Our starting design is a 74-residue minibinder whose three helices sit against a largely helical target, a ParD family antitoxin of a type II toxin-antitoxin system from the Bacteroidota/Chlorobiota group.

Here is the target: MNITINKRQQDYITKLVKSGEYQNNSEVVRDAINLHRIYRETIIKDLREEIRKGWEGPISSRTIKDIIASKKKS

And here is the starting binder: PSEEDRRITERLYDLIEAVVRKGSKGLTREQLEELASQIVEDSEALEGKANPSFYNAVDRVFGMIDDALEELDQ

Co-folded model of the target and the binder:
């Protein structure tokens, strides 16, 4: 497998090893890949839970159009 | 919730998962806009039946879509 990472990414990895947070460049990359996977699964889980909870409690008067409109004003 | 509401909710889970897993890295602008349109349609079908947590989740997903579209423009 051939992977290209840019200078900024290389400098960050070097910093983490130099600080003693990781033993070598490979450990930084392996940890970053694992954290990336965990982070996305956690977001998906949290969003699904909020929607599931959306069937419980008092009904909201909010509309999807209001949410969409708020994004356009940025 | 009705059987149709349950089916719509399950479809929303799949659409949200696609946004989180792929984002700007695995989706084109056209694909992100299509997902947003599908999420709007399904979310509007559940209006008036859901509490604030549902709307909070939809708001977060649209924020992620907007961020992904902005990243593609850079």
């Amino acid at each position: 497998m051939n992977i290209t990472i840019n200078k900024r990414q290389q400098d960050y990895i070097t910093k983490l090893v130099k600080s003693g947070e990781y033993q070598n460049n490979s450990e930084v990359v392996r940890d970053a890949i694992n954290l990336h996977r965990i982070y996305r699964e956690t977001i998906i889980k949290d969003l699904r839970e909020e929607i599931r909870k959306g069937w419980e409690g008092p009904i909201s008067s909010r509309t999807i159009k209001d949410i969409i409109a708020s994004k356009k004003k940025s | 919730p009705s059987e149709e509401d349950r089916r719509i909710t399950e479809r929303l889970y799949d659409l949200i998962e696609a946004v989180v897993r792929k984002g700007s890295k695995g989706l084109t602008r056209e694909q992100l806009e299509e997902l947003a349109s599908q999420i709007v349609e399904d979310s509007e079908a559940l209006e008036g039946k859901a509490n604030p947590s549902f709307y909070n989740a939809v708001d977060r997903v649209f924020g992620m879509i907007d961020d992904a579209l902005e990243e593609l423009d850079q």

The binder's first helix follows the target from Arg40 to Trp55, covering a hydrophobic strip of Ile43, Ile44, Leu47 and Ile51. Its second helix meets the target's Ile64 and Ile68, the loop that follows makes backbone hydrogen bonds with the target's Gly54 and Ser60, and its third helix spans both hydrophobic patches. Every structure and outcome we discuss is a computed prediction, untested by experiment.

## Round 1: R21H

We begin with R21H in the first helix, which is predicted to weaken binding. The binder's Arg21 forms a salt bridge with the target's Glu41 and rests against Ile44, although it lies near the like charge of Arg40. The histidine variant cannot be placed reliably, so we can only infer that arginine's reach and charge matter. We keep Arg21.

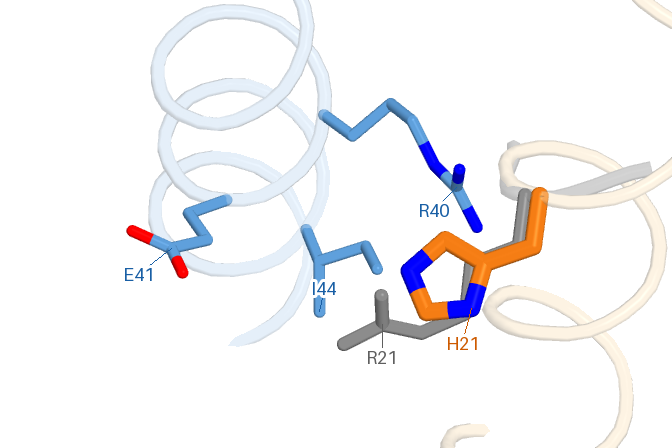
R21H beside the target's Arg40, Glu41 and Ile44, with the old side chain gray, the new one orange and target residues blue. Each close-up shows one of several predicted models, with close polar atoms joined by dashes; the discussion ignores those that don't recur across predictions.

## Round 2: F54K

With F54K, in the third helix, predicted binding is reduced. The binder's Phe54 lies against the target's Ile51, and the lysine version yields no trustworthy complex. A charged group is probably a poor substitute for an aromatic ring on this greasy surface, and the phenylalanine stays.

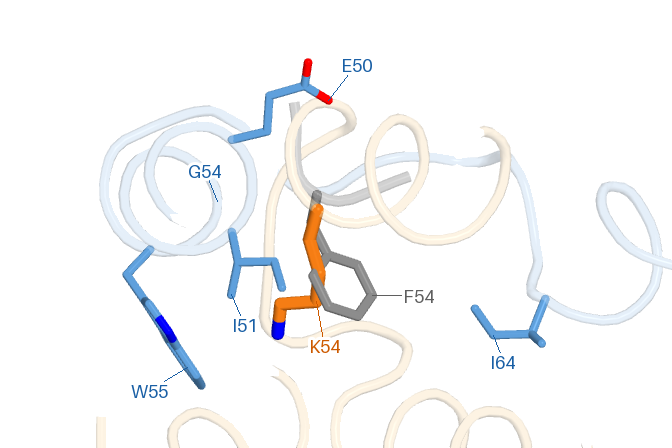
F54K among the target's Glu50, Ile51, Gly54, Trp55 and Ile64.

## Round 3: Y13Q

Back in the first helix, Y13Q is predicted to strengthen binding. Like the tyrosine, Gln13 touches the target's Arg48 and Ile51, but it adds backbone-mediated hydrogen bonding with Arg48. Nearby, the binder's Asp14 gains a salt bridge to that arginine and its Thr9 a hydrogen bond to the target's Trp55. A slimmer polar side chain may let the helix settle more closely. Y13Q enters the working design, the best so far, on which each new round builds.

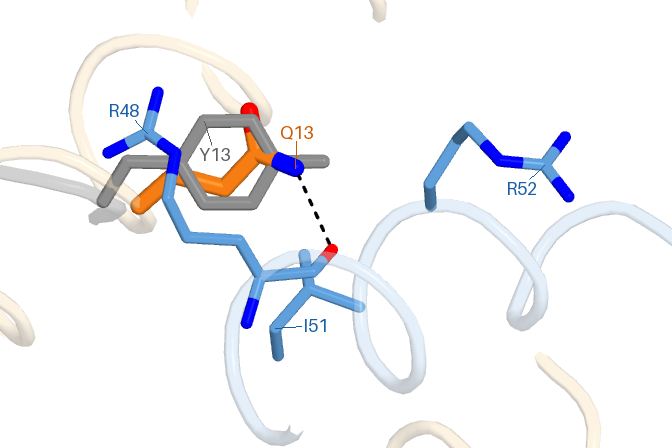
Y13Q with the target's Arg48, Ile51 and Arg52.

## Round 4: E47W

Next comes E47W, in the loop after the second helix, and predicted binding falls sharply. The binder's Glu47 sits against the target's Thr63. Tryptophan may be too bulky for this corner, but without a dependable model of the variant that remains a guess. The mutation is dropped.

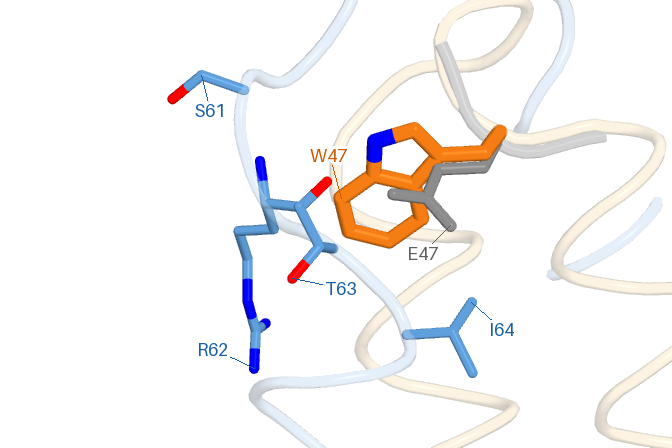
E47W laid onto the earlier design's pose, near the target's Ser61, Arg62, Thr63 and Ile64.

## Round 5: D14A, S43K and M64L

Together D14A, S43K and M64L, one in each helix, are predicted to weaken binding greatly. In the working design, Asp14 pairs with the target's Arg48, while Ser43 and Met64 touch the target's Ile64 and Ile43, respectively. Alanine cannot keep that salt bridge, but the variant's placement is uncertain and we cannot single out a culprit. None is kept.

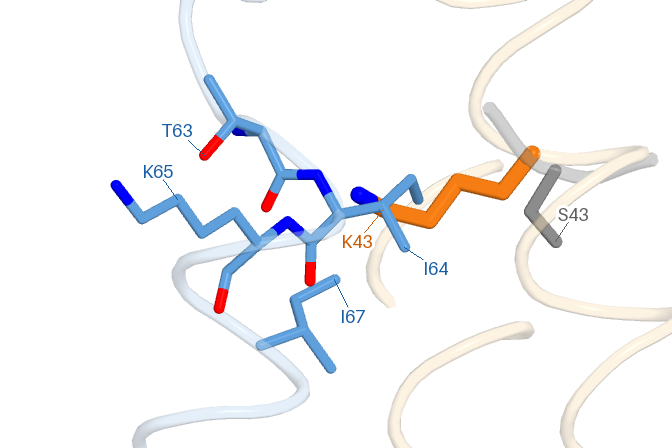
S43K laid onto the earlier design's pose, near the target's Thr63, Ile64, Lys65 and Ile67.

## Round 6: L12E

L12E, in the first helix, reduces predicted binding. Leucine and glutamate both only graze the target's Ile51, and the variant even gains contacts elsewhere, so the contacts do not explain the result. Perhaps a charge is costly beside the hydrophobic strip. We stay with Leu12.

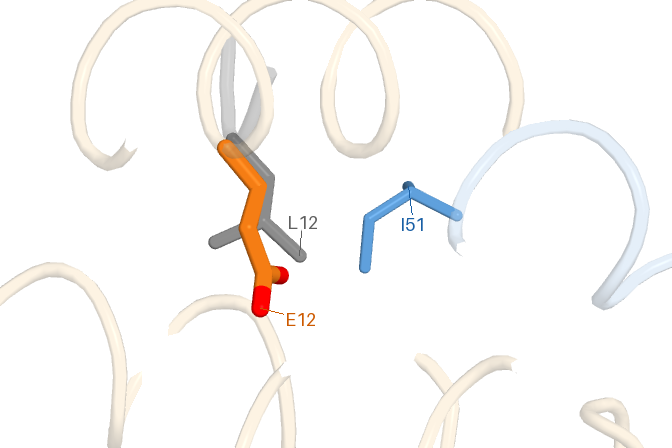
L12E next to the target's Ile51.

## Round 7: N51G

Now take N51G, just before the third helix: predicted binding is greatly improved. The binder's Asn51 hydrogen-bonds to the backbone of the target's Lys53 and Glu56. Glycine gives up those bonds but keeps the backbone-to-backbone link with the target's Gly54.

Around it, the binder's Ala50 and Ser53 come against the target's Gly54 and Glu50, respectively, and its Glu47 bonds to the backbone of the target's Ile64. Glycine's small size and conformational freedom plausibly let the whole loop fit better. N51G joins Y13Q in the working design.

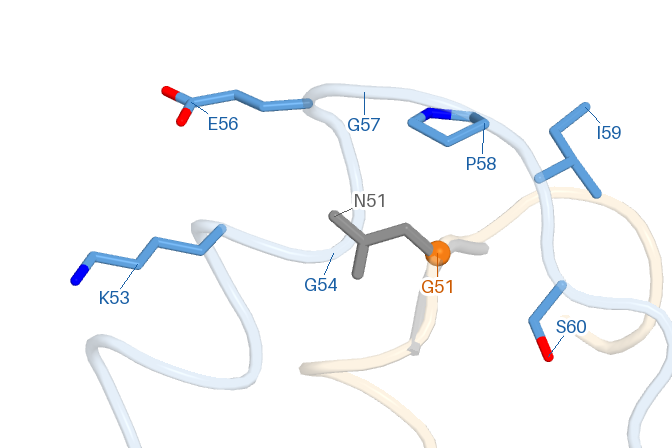
N51G facing the target's Lys53, Gly54 and Glu56 through Ser60.

## Round 8: V20Y, A50M and S53R

The combination of V20Y, A50M and S53R is predicted to strengthen binding. In the binder's first helix, Tyr20 keeps valine's contacts with the target's Ile43 and Ile44 and extends to Arg40. In the loop, Met50 preserves the backbone bond to the target's Ser60 and reaches Trp55. In the third helix, Arg53 trades serine's hydrogen bonds to the target backbone for a salt bridge with Glu50, despite the target's Lys53 close by.

Each longer side chain finds something new, though we cannot divide the credit. All three are carried forward.

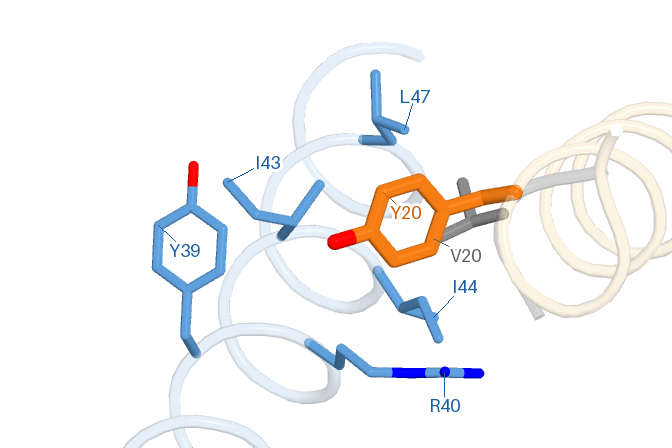
V20Y with the target's Tyr39, Arg40, Ile43, Ile44 and Leu47.

## Round 9: E17H, Y55M and D59E

Predicted binding drops steeply with E17H, Y55M and D59E. In the first helix, His17 lacks glutamate's salt bridge to the target's Arg48. In the third, Met55 loses tyrosine's contacts with the target's Ser60 and Thr63 and its bond to the Arg62 backbone, while Glu59 pairs with the target's Arg62 instead of Lys71. Any of these could contribute, and we discard the set.

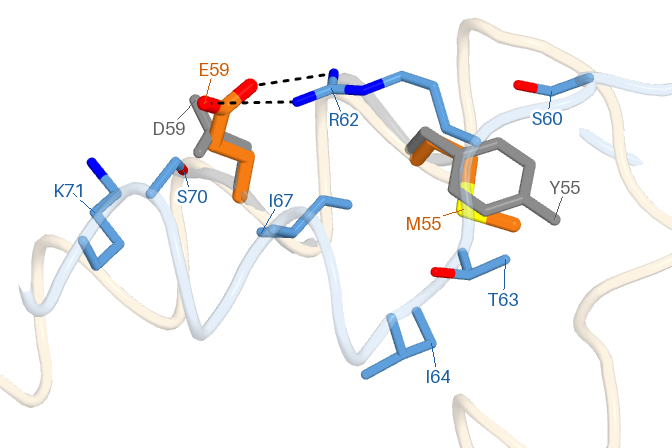
Y55M and D59E along the target's Ser60, Arg62, Thr63, Ile64, Ile67 and Lys71.

## Round 10: D66Y

Farther along the third helix, D66Y is predicted to weaken binding. Aspartate touches the target's Lys71, and tyrosine reaches Lys72 as well. However, the binder's Phe62 loses its contact with Lys71, and its Asp59 loses a hydrogen bond there. A small acid may suit these lysines better than a ring that disturbs its neighbors. Asp66 remains.

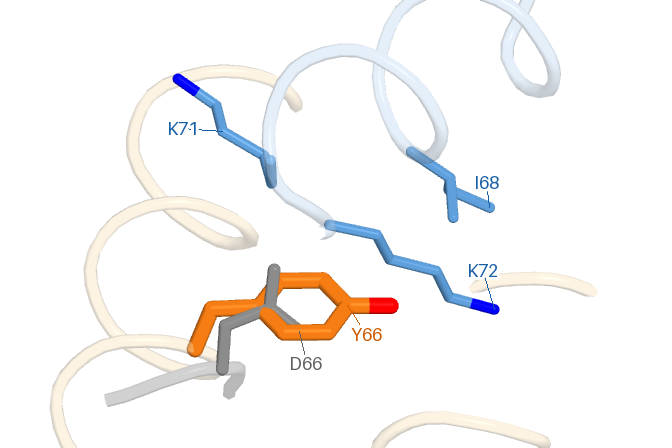
D66Y near the target's Ile68, Lys71 and Lys72.

## Round 11: G51K

Returning to the loop with G51K, we find predicted binding greatly reduced. Lysine retains glycine's backbone bond to the target's Gly54 and spreads along the target from there to Ile59, while the binder's Tyr55 loses its bond to the target's Arg62 backbone. More contact need not mean a better fit: a side chain here probably crowds the two loops. We keep glycine.

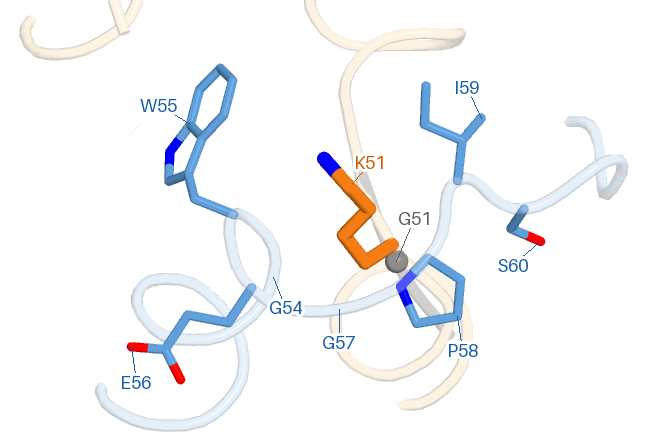
G51K alongside the target's Gly54 through Ser60.

## Round 12: M50N, G51T and D59W

M50N, G51T and D59W bring a large loss in predicted binding. The binder's Asn50 replaces methionine's packing against the target's Trp55 with a bond to its backbone. Thr51 puts a side chain back against the target's loop, and Trp59 forfeits the salt bridge to the target's Lys71. The result fits a preference for glycine at binder position 51 without isolating it. The working design stands.

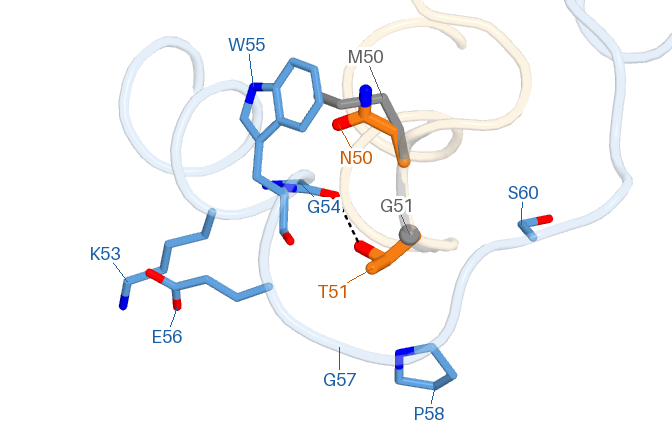
G51T and M50N beside the target's Lys53 through Pro58 and Ser60.

## Round 13: P1F, V40Y and D59E

When P1F, V40Y and D59E are combined, predicted binding is reduced. At the binder's tip, Phe1 meets the target's Trp55 as proline does, but the binder's Asp5 and Leu46 leave that ring as its Arg6 and Thr9 arrive. In the second helix, Tyr40 touches the target's Ile64 as well as Ile68. Glu59 again abandons the target's Lys71 for Arg62, a suspect change that is never tested alone. We adopt none of them.

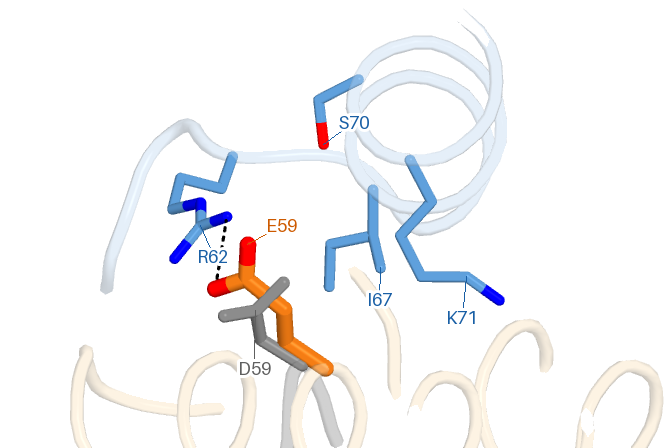
D59E with the target's Arg62, Ile67, Ser70 and Lys71.

## Round 14: E44D

E44D, in the second helix, leaves predicted binding essentially unchanged. Glutamate leans on the target's Ile64, whereas the shorter aspartate only brushes it. That contact seems to contribute little, and the working design retains Glu44.

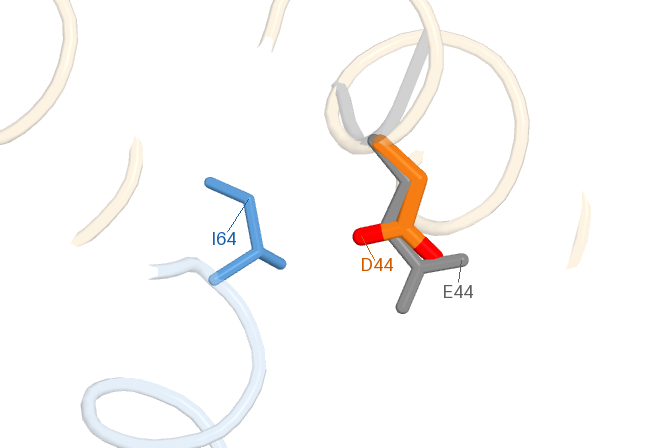
E44D next to the target's Ile64.

## Round 15: Q13D

Q13D, in the first helix, is predicted to weaken binding. Aspartate gains a salt bridge with the target's Arg52 but loses glutamine's hydrogen bonding with Arg48. The links from the binder's Asp14 and Thr9 to the target's Arg48 and Trp55 also vanish. That network, absent with the original tyrosine too, appears to be worth more than a new charge pair. Gln13 stays.

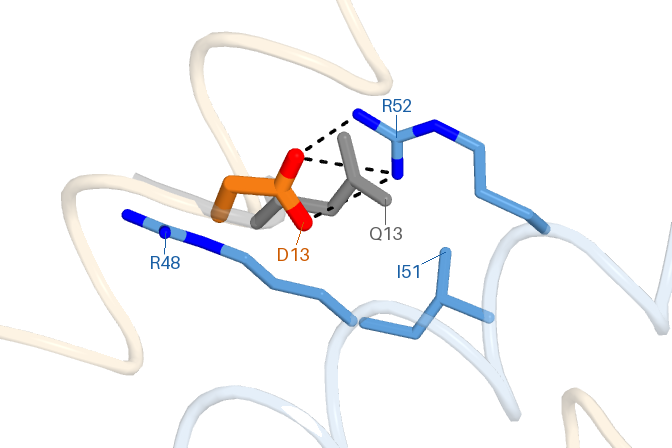
Q13D among the target's Arg48, Ile51 and Arg52.

## Round 16: Y55F

With Y55F, in the third helix, predicted binding is about the same. Phenylalanine cannot hydrogen-bond to the target's Arg62 backbone as tyrosine does, yet it covers the same surface of Ser60, Arg62, Thr63, Ile64 and Ile67. We infer that the ring matters more than the hydroxyl. The working design keeps Tyr55.

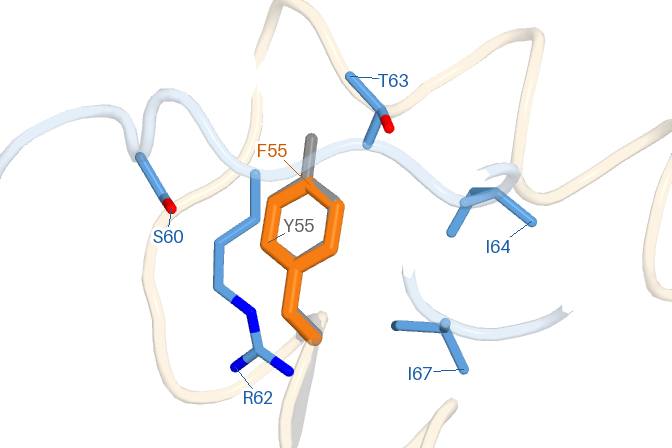
Y55F against the target's Ser60, Arg62, Thr63, Ile64 and Ile67.

## What this target wants

The best design overall comes from round 8 and carries Y13Q, V20Y, A50M, N51G and S53R. Its interface is confidently modelled, and its predicted binding is greatly improved over the start.

Here is its sequence: PSEEDRRITERLQDLIEAVYRKGSKGLTREQLEELASQIVEDSEALEGKMGPRFYNAVDRVFGMIDDALEELDQ

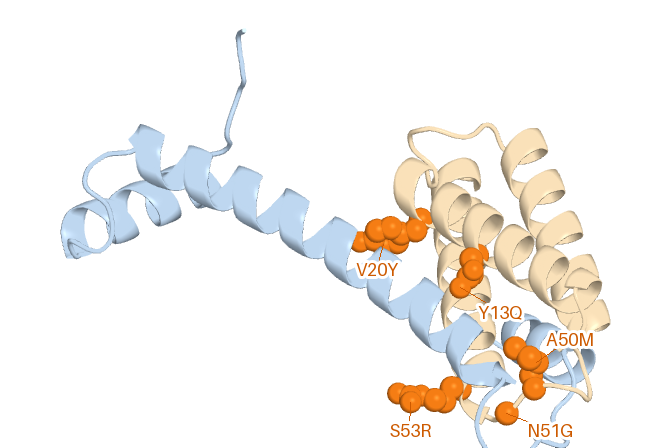
The final complex, with the target pale blue, the binder pale orange and side chains that differ from the start as orange spheres.

Above all, the predictions favor glycine at binder position 51, in a loop that bonds backbone to backbone with the target's Gly54 and Ser60. Along the target's strip from Ile43 to Ile51, they favor nonpolar cover, including the binder's Phe54, edged with polar partners: Gln13 and neighboring acids for the target's Arg48, and Arg21 for its Glu41. The binder's Tyr20, Met50 and Arg53 are favored as a group.

Toward the target's far end, an aromatic ring at binder position 55 appears to suit the surface around Ile64 and Ile67, with or without a hydroxyl. Aspartates at binder positions 59 and 66 seem to suit the target's Lys71, although the evidence for 59 comes only from combined mutations.

On the binder, the predictions argue against a side chain at 51, tryptophan at 47, lysine at 54 and glutamate at 12, and against gaining a new contact at the expense of an existing polar network.